# Variants of a minibinder against aegerolysin Aa-Pri1

The target was aegerolysin Aa-Pri1, from Agaricomycetes.

Target sequence: MDSNKDERAYAQWVIIILHNVGSSPFKIANLGLSWGKLYADGNKDKEVYPSDYNGKTVGPDEKIQINSCGRENASSGTEGSFDIVDPNDGNKTIRHFYWECPWGSKRNTWTPSGSNTKWMVEWSGQNLDSGALGTITVDVLRKGN

Starting binder sequence: QFSREGLRLLERLKDDFTYAEAVIILKKMQRIKAGGGTMEQKLEDARAFMRDNNIAPSKFEEFADFLRQ

Computed backbone of the complex, before any changes:
């Protein structure tokens, strides 16, 4: 019988897949975490950092994946936020995203907020009950493209 | 992943929107439909979305039909 400490910490996770379905680029900004860590695609043991995402441009039909989970030896889960911004309009915010996947049997949070009338943004896949927050796909489109 | 009702809505949107725009609109209507609010609240959410995105008022009954299914 093995310790489940790493498995319990890693059970609190979110995968966010941003997909530009239009022809105008958007940029990731202000990614940060209050709890947990970012990890490399498919490898929760390989930590990556907000600086690996902040400032990245997502061009037409491109995808970018942001992964977060709880830290080993911490009972905190993952909590963080980021913006997507319009590099062709003074880096104005397109949408702000906040998430929390708390440790324990508590409910998850996924809260997109803000607005930008030049863009359409839609998401799906979030689990707002207990357990992992899951894989959330976010489609991003500048109108008129 | 689109239901039969979803595909019908996409077809009705093609004259006014690109395919990518129509898919996003459908995903928004699906999210409204799945929400816990009353039908009246869902219909108002659809109207607000239409105003925000400059969608012709004549499309409202197509969105309402989708939400009622």
């Amino acid at each position: 019988m093995d310790s489940n400490k790493d498995e319990r910490a890693y059970a609190q996770w979110v995968i966010i897949i941003l997909h530009n379905v239009g022809s105008s680029p958007f940029k990731i900004a202000n990614l940060g975490l209050s709890w947990g860590k970012l990890y490399a695609d498919g490898n929760k043991d390989k930590e990556v950092y907000p600086s690996d995402y902040n400032g990245k441009t997502v061009g037409p039909d491109e995808k970018i994946q942001i992964n977060s989970c709880g830290r080993e030896n911490a009972s905190s889960g993952t909590e963080g936020s980021f913006d997507i911004v319009d590099p062709n309009d003074g880096n104005k915010t397109i949408r702000h995203f906040y998430w929390e996947c708390p440790w324990g049997s508590k409910r998850n949070t996924w809260t997109p907020s803000g607005s930008n009338t030049k863009w359409m943004v839609e998401w799906s896949g979030q689990n707002l009950d207990s357990g992992a927050l899951g894989t959330i796909t976010v489609d991003v489109l500048r109108k008129g493209n | 992943q689109f239901s039969r009702e979803g595909l019908r809505l996409l077809e009705r949107l093609k004259d006014d929107f690109t395919y990518a725009e129509a898919v996003i609109i459908l995903k928004k209507m699906q999210r409204i439909k799945a929400g816990g609010g009353t039908m009246e609240q869902k219909l108002e959410d659809a109207r607000a979305f239409m105003r925000d995105n400059n969608i012709a008022p004549s499309k409202f009954e197509e969105f309402a039909d989708f939400l009622r299914q």

All structures and changes in binding described here came from prediction, not measurement.

Round 1. Asp52Leu seemed to help predicted binding. In the binder's third helix, Asp52 had only grazed target Lys143, whereas leucine packed against target Trp123 and made backbone hydrogen bonds to target Arg95 and Ser115. These added contacts may have accounted for the gain. The variant became the template, the design on which further mutations were made.

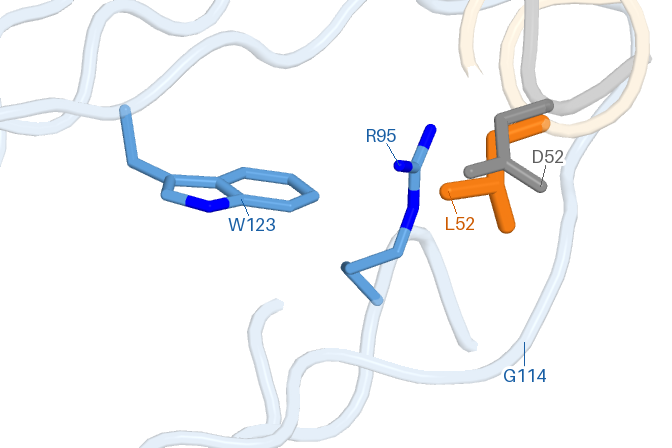
Asp52Leu near target Arg95, Gly114 and Trp123, with the old binder laid onto the new pose (old side chain gray, new orange, target residues blue). These views use one predicted model apiece and draw its polar contacts as dashes; the discussion ignores those that don't recur across predictions.

Round 2. Asn54His had no appreciable effect on predicted binding. Both residues at this loop position hydrogen-bonded to target Ser115 and lay against target Thr117. Histidine added some packing on Ser115, but the template stayed unchanged.

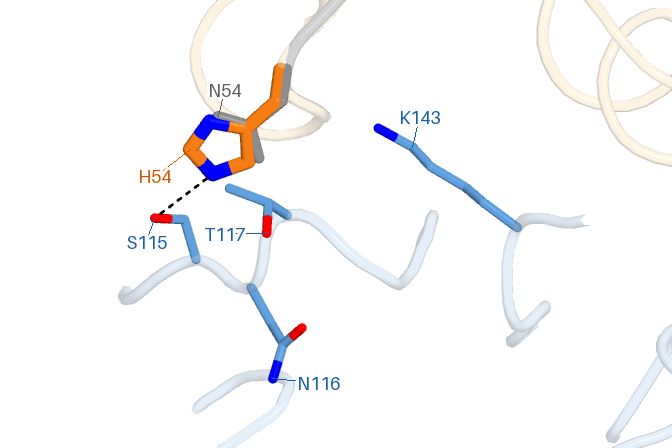
Asn54His beside target Ser115, Asn116, Thr117 and Lys143.

Round 3. Ile25Phe made modelled binding much weaker. This residue of the second helix still touched target Met120, but binder Arg31 and Asn54 lost their hydrogen bonds to target Ser124 and Ser115, respectively. The larger ring may have disturbed the fit some distance away.

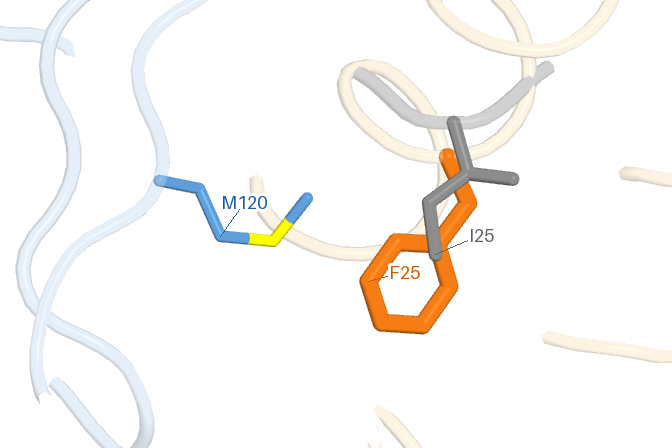
Ile25Phe beside target Met120.

Round 4. Glu21His appeared to hurt predicted binding severely. From the second helix, glutamate had packed against target Met120, Leu141 and Lys143 and hydrogen-bonded to the backbone of target Gly144. The histidine variant could not be placed reliably, leaving no new contacts to interpret.

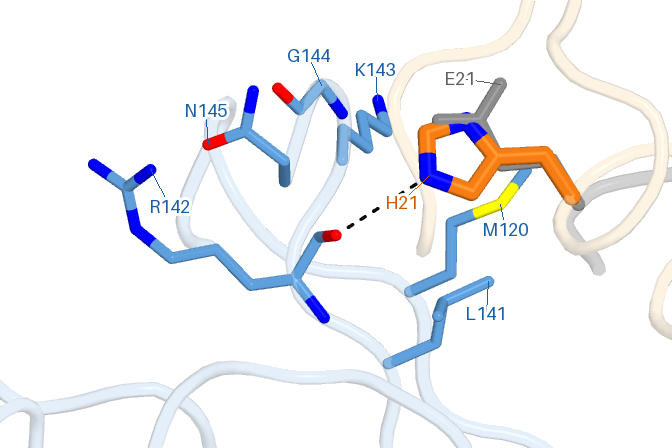
Glu21His with target Met120 and Leu141 through Asn145.

Round 5. Lys28Ala improved computed binding and entered the template. Like lysine, alanine in the second helix rested against target Glu122. Binder Phe17 and Ile24 gained contact with target Met120, and Ile24 exchanged target Val21 for Asp139, although binder Arg31 let go of target Ser124. Lysine had formed no salt bridge, so shortening it plausibly cost little and let other residues settle.

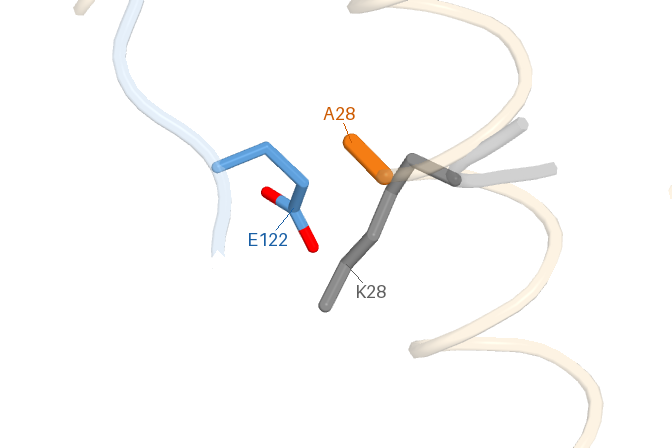
Lys28Ala beside target Glu122.

Round 6. Leu52Asp + Asn54His made predicted binding stronger, and both were carried forward. The restored aspartate traded leucine's packing for a backbone hydrogen bond to target Arg95. Where Asn54 had touched only target Thr117, histidine also hydrogen-bonded to target Ser115 and, through its backbone, to target Lys143. Neither mutation could be credited alone, and the contrast with rounds 1 and 2 suggested that their effects depended on the surrounding sequence.

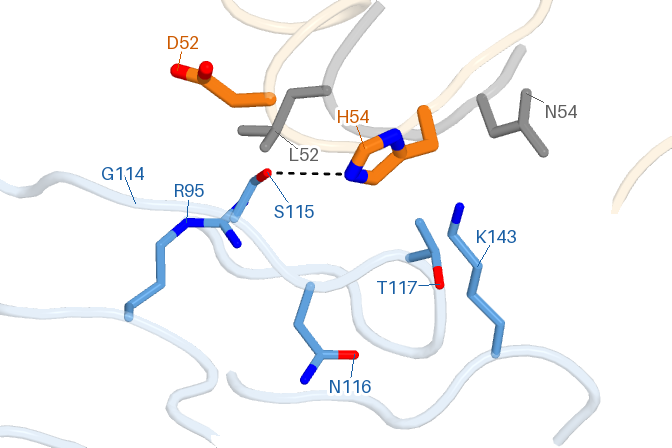
Leu52Asp + Asn54His with target Arg95, Gly114 through Thr117, and Lys143.

Round 7. Glu21Tyr + Arg31Lys seemed to do great harm to modelled binding. Tyrosine kept the packing on target Met120 and Leu141 but lacked the hydrogen bond to target Gly144, and binder Thr18 lost its bond to the backbone of target Asn145. Lysine, in the second helix, preserved arginine's salt bridge with target Glu122 but no longer packed on target Trp123. Loosening at the target's C-terminal end was a plausible cause, though the mutations were not separated.

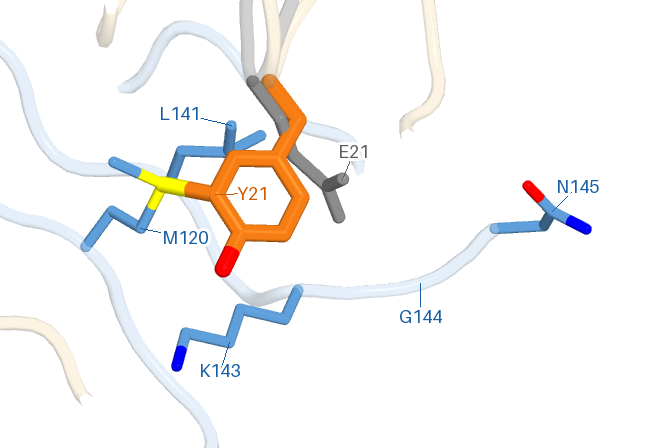
Glu21Tyr with target Met120, Leu141 and Lys143 through Asn145.

Round 8. Ala28Lys weakened predicted binding. Lysine again lay against target Glu122 without a salt bridge, while binder Phe17 left target Met120 and binder Arg31 left target Trp123. This reversal of round 5 supported a preference for a small residue here.

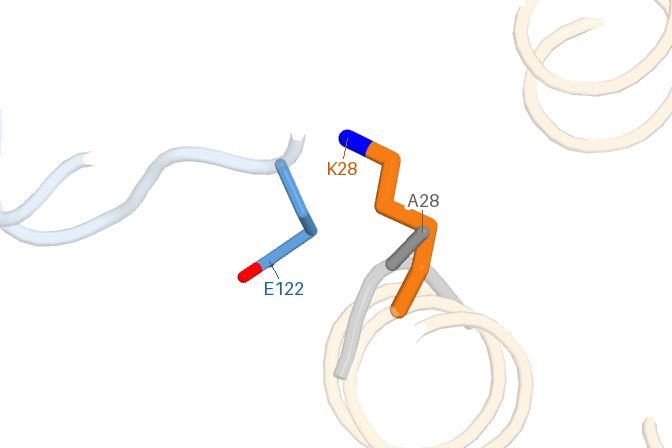
Ala28Lys beside target Glu122.

Round 9. Ile24Asn + Ile55Phe made computed binding far weaker. Ile24, in the second helix, had contacted target Val21, Met120, Asp139 and Leu141. Asparagine hydrogen-bonded to the Asp139 backbone but lost Val21, while loop residue 55 stayed on Met120. A polar amide probably suited this largely hydrophobic patch poorly, although the phenylalanine may have contributed.

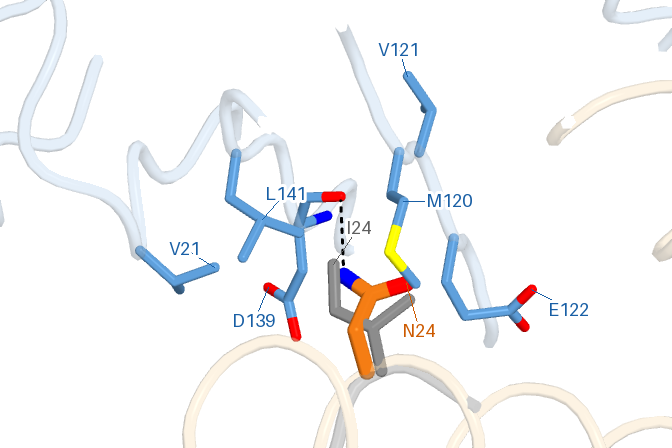
Ile24Asn with target Val21, Met120 through Glu122, Asp139 and Leu141.

Round 10. Glu21Pro appeared to hurt predicted binding. Proline retained only the contact with target Leu141, giving up target Met120 and the hydrogen bond to target Gly144. As in round 7, binder Thr18 lost its bond to target Asn145, suggesting that glutamate helped secure this end of the interface.

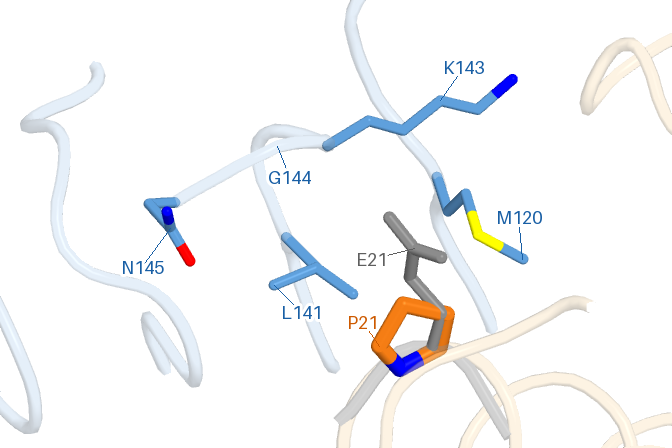
Glu21Pro with target Met120, Leu141 and Lys143 through Asn145.

Round 11. Ala28Trp + Phe49Tyr greatly weakened modelled binding. Tryptophan remained against target Glu122, but binder Phe17 again left target Met120. In the third helix, Phe49 had brushed target Val121 and Glu122, whereas tyrosine made no lasting contact. Excess bulk at position 28 would fit round 8, but the added hydroxyl at position 49 could also have mattered.

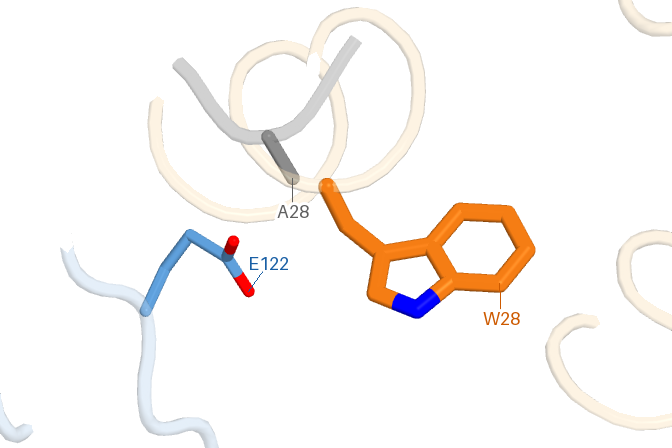
Ala28Trp beside target Glu122.

Round 12. Ile24Leu left predicted binding essentially no different and was not retained. Leucine kept target Met120, Asp139 and Leu141 and exchanged target Val21 for Val121 and Glu122. The patch apparently tolerated another aliphatic side chain of the same size.

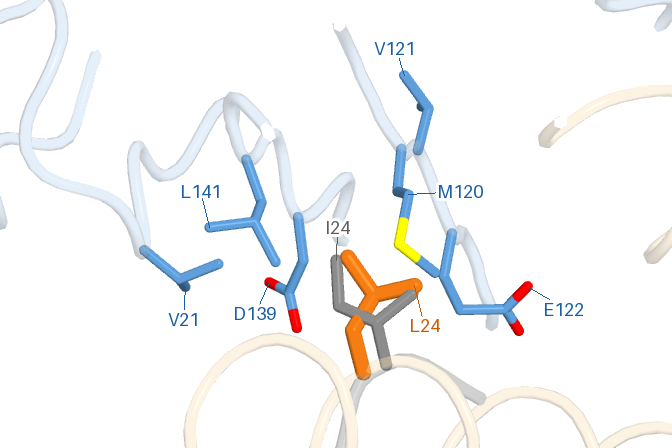
Ile24Leu with target Val21, Met120 through Glu122, Asp139 and Leu141.

Round 13. Asn53Glu seemed to damage computed binding badly. From the third helix, asparagine had hydrogen-bonded to target Arg95 and the backbone of target Val121 while resting on target Met120. Glutamate formed a salt bridge with Arg95 but lost the other two contacts, and the binder shifted. An amide can both donate and accept hydrogen bonds, a versatility that the new charge pair probably could not replace.

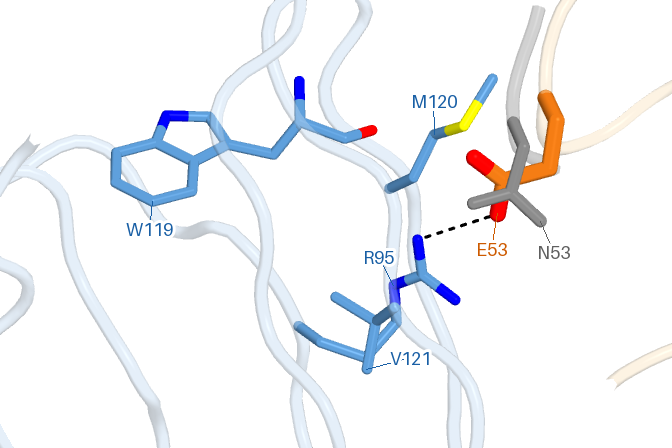
Asn53Glu with target Arg95, Trp119, Met120 and Val121.

Round 14. Arg31Ile + His54Thr sharply weakened predicted binding. Arginine had engaged target Glu122, Trp123 and Ser124, and histidine target Ser115, Thr117 and Lys143. Isoleucine could supply neither arginine's charge nor its side-chain hydrogen bonds, but no dependable arrangement of the complex emerged, and the loss could not be assigned to either mutation.

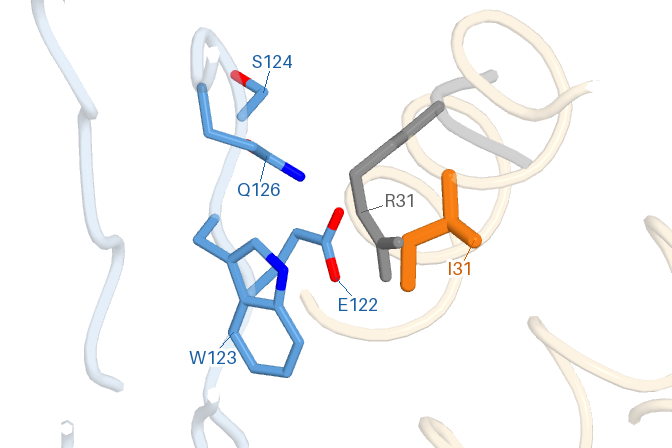
Arg31Ile, laid onto the earlier design's pose, with target Glu122, Trp123, Ser124 and Gln126.

Round 15. Ile24Phe + Ala28Arg made modelled binding weaker. Phenylalanine added target Val121 and Glu122 to isoleucine's contacts, and arginine formed a salt bridge with Glu122. However, binder Phe17, Ala20 and Lys27 lost their respective contacts with target Met120, Leu141 and Asp139. The larger side chains may have gained local contacts at the expense of the overall fit.

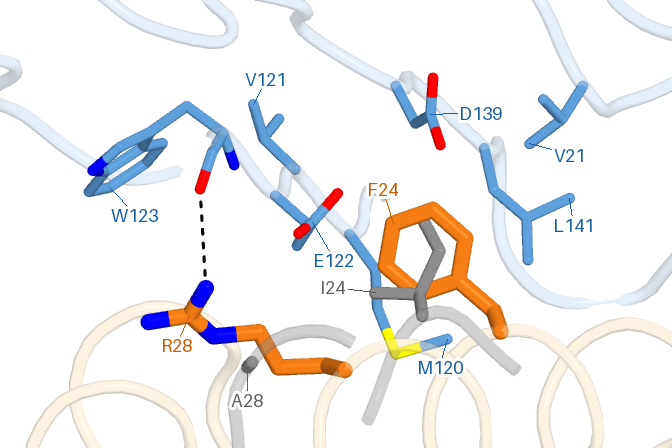
Ile24Phe + Ala28Arg with target Val21, Met120 through Trp123, Asp139 and Leu141.

Round 16. Lys27Asn + Phe49Arg appeared to hurt predicted binding. Replacing Lys27, in the second helix, removed its salt bridge with target Asp139. The new arginine paired with target Glu122 and touched target Trp123, but also approached the positive charge of target Arg95. Binder Asp52 likewise paired with Arg95 while nearing Glu122, so repulsion may have offset both new attractions.

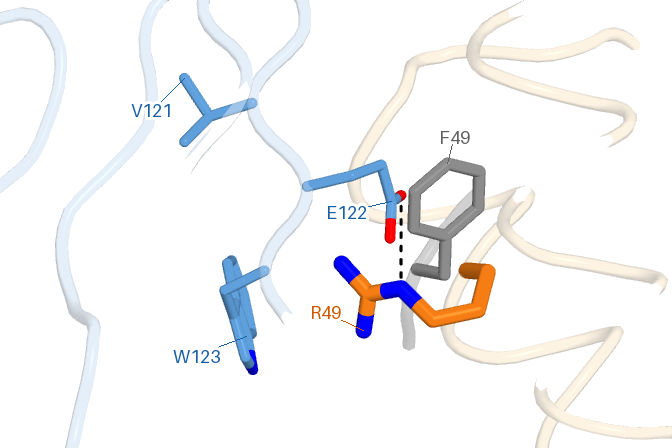
Phe49Arg with target Val121, Glu122 and Trp123.

Round 17. Lys27Asn alone had no clear effect on computed binding, and the template kept lysine. Asparagine only skimmed target Glu122 and Asp139, so the salt bridge seemed dispensable. This pointed to Phe49Arg as the source of the loss in round 16.

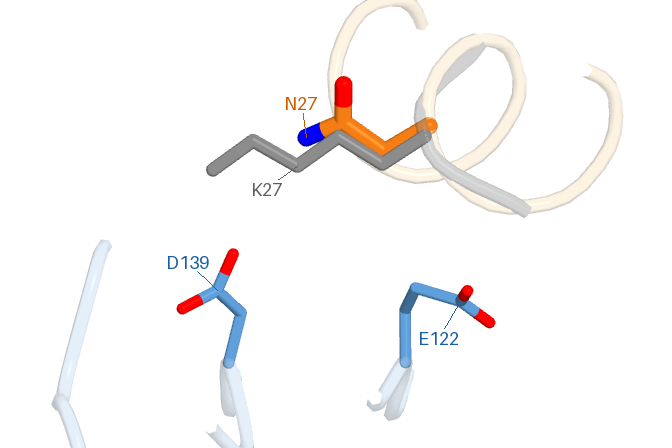
Lys27Asn beside target Glu122 and Asp139.

Round 18. Lys27Thr made predicted binding weaker. The salt bridge with target Asp139 disappeared, but round 17 had shown that to be tolerable. Here binder Arg31 also lost its packing on target Trp123. Threonine, branched close to the backbone, may have perturbed the helix carrying both binder residues.

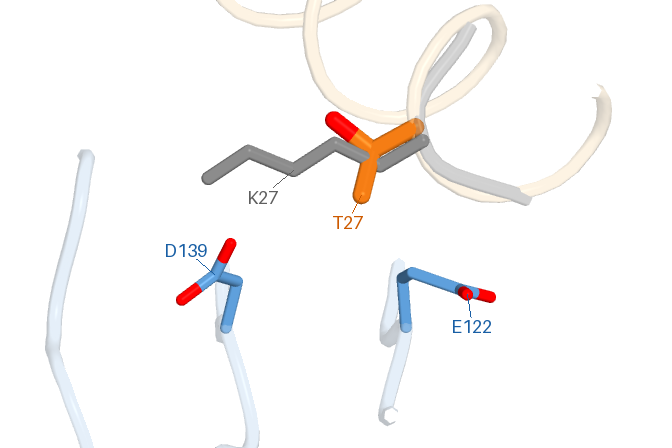
Lys27Thr beside target Glu122 and Asp139.

Round 19. Lys27Leu + Phe49Met seemed to hurt modelled binding greatly. Leucine lost the salt bridge and found no stable partner, while methionine only grazed target Glu122. Binder Arg31, Asn53 and His54 each lost an interaction, with target Trp123, Arg95 and Ser115, respectively, although Asn53 gained a hydrogen bond to Glu122. Phe49 may have supported the binder's own fold, but its role was not isolated.

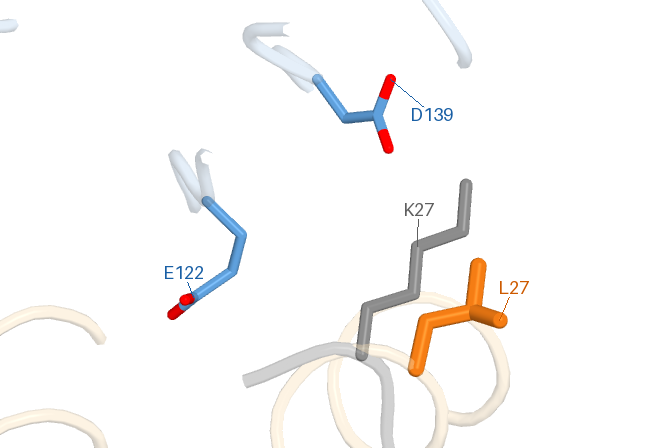
Lys27Leu beside target Glu122 and Asp139.

The best design was the template from round 6, which differed from the start by Lys28Ala + Asn54His and was predicted to bind far better.

Final binder sequence: QFSREGLRLLERLKDDFTYAEAVIILKAMQRIKAGGGTMEQKLEDARAFMRDNHIAPSKFEEFADFLRQ

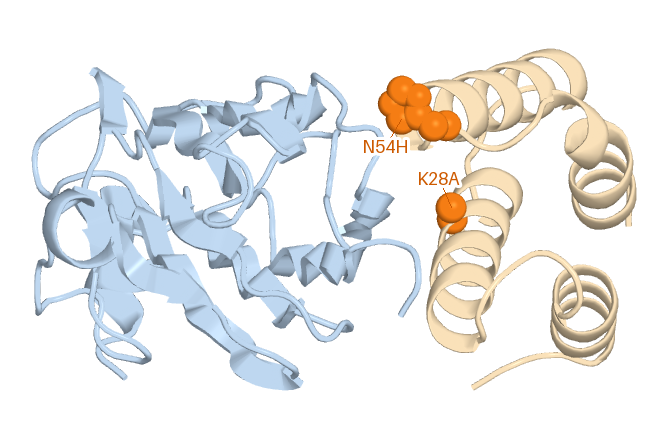
The final complex, with the target pale blue, the binder pale orange and side chains that differ from the start as orange spheres.

The predictions favored a binder that covered target Met120 and Leu141 with closely fitted side chains and surrounded them with polar contacts. On the second helix, this meant glutamate at position 21 to reach the backbone of target Gly144, isoleucine or leucine at 24, isoleucine over phenylalanine at 25, and a small alanine at 28. Arginine at 31 paired with target Glu122, although it was only ever replaced alongside another mutation. Position 27 accepted lysine or asparagine, but threonine was disfavored.

Farther along the binder, the predictions favored keeping phenylalanine at 49 and the neutral amide of asparagine at 53, with aspartate at 52 and histidine at 54 taken together. They argued against added bulk at positions 25 and 28 and, less certainly, a polar residue at 24. They also argued against adding salt bridges at the cost of existing packing and hydrogen bonds, since the variants that gained one at position 28, 49 or 53 were all predicted to bind more weakly.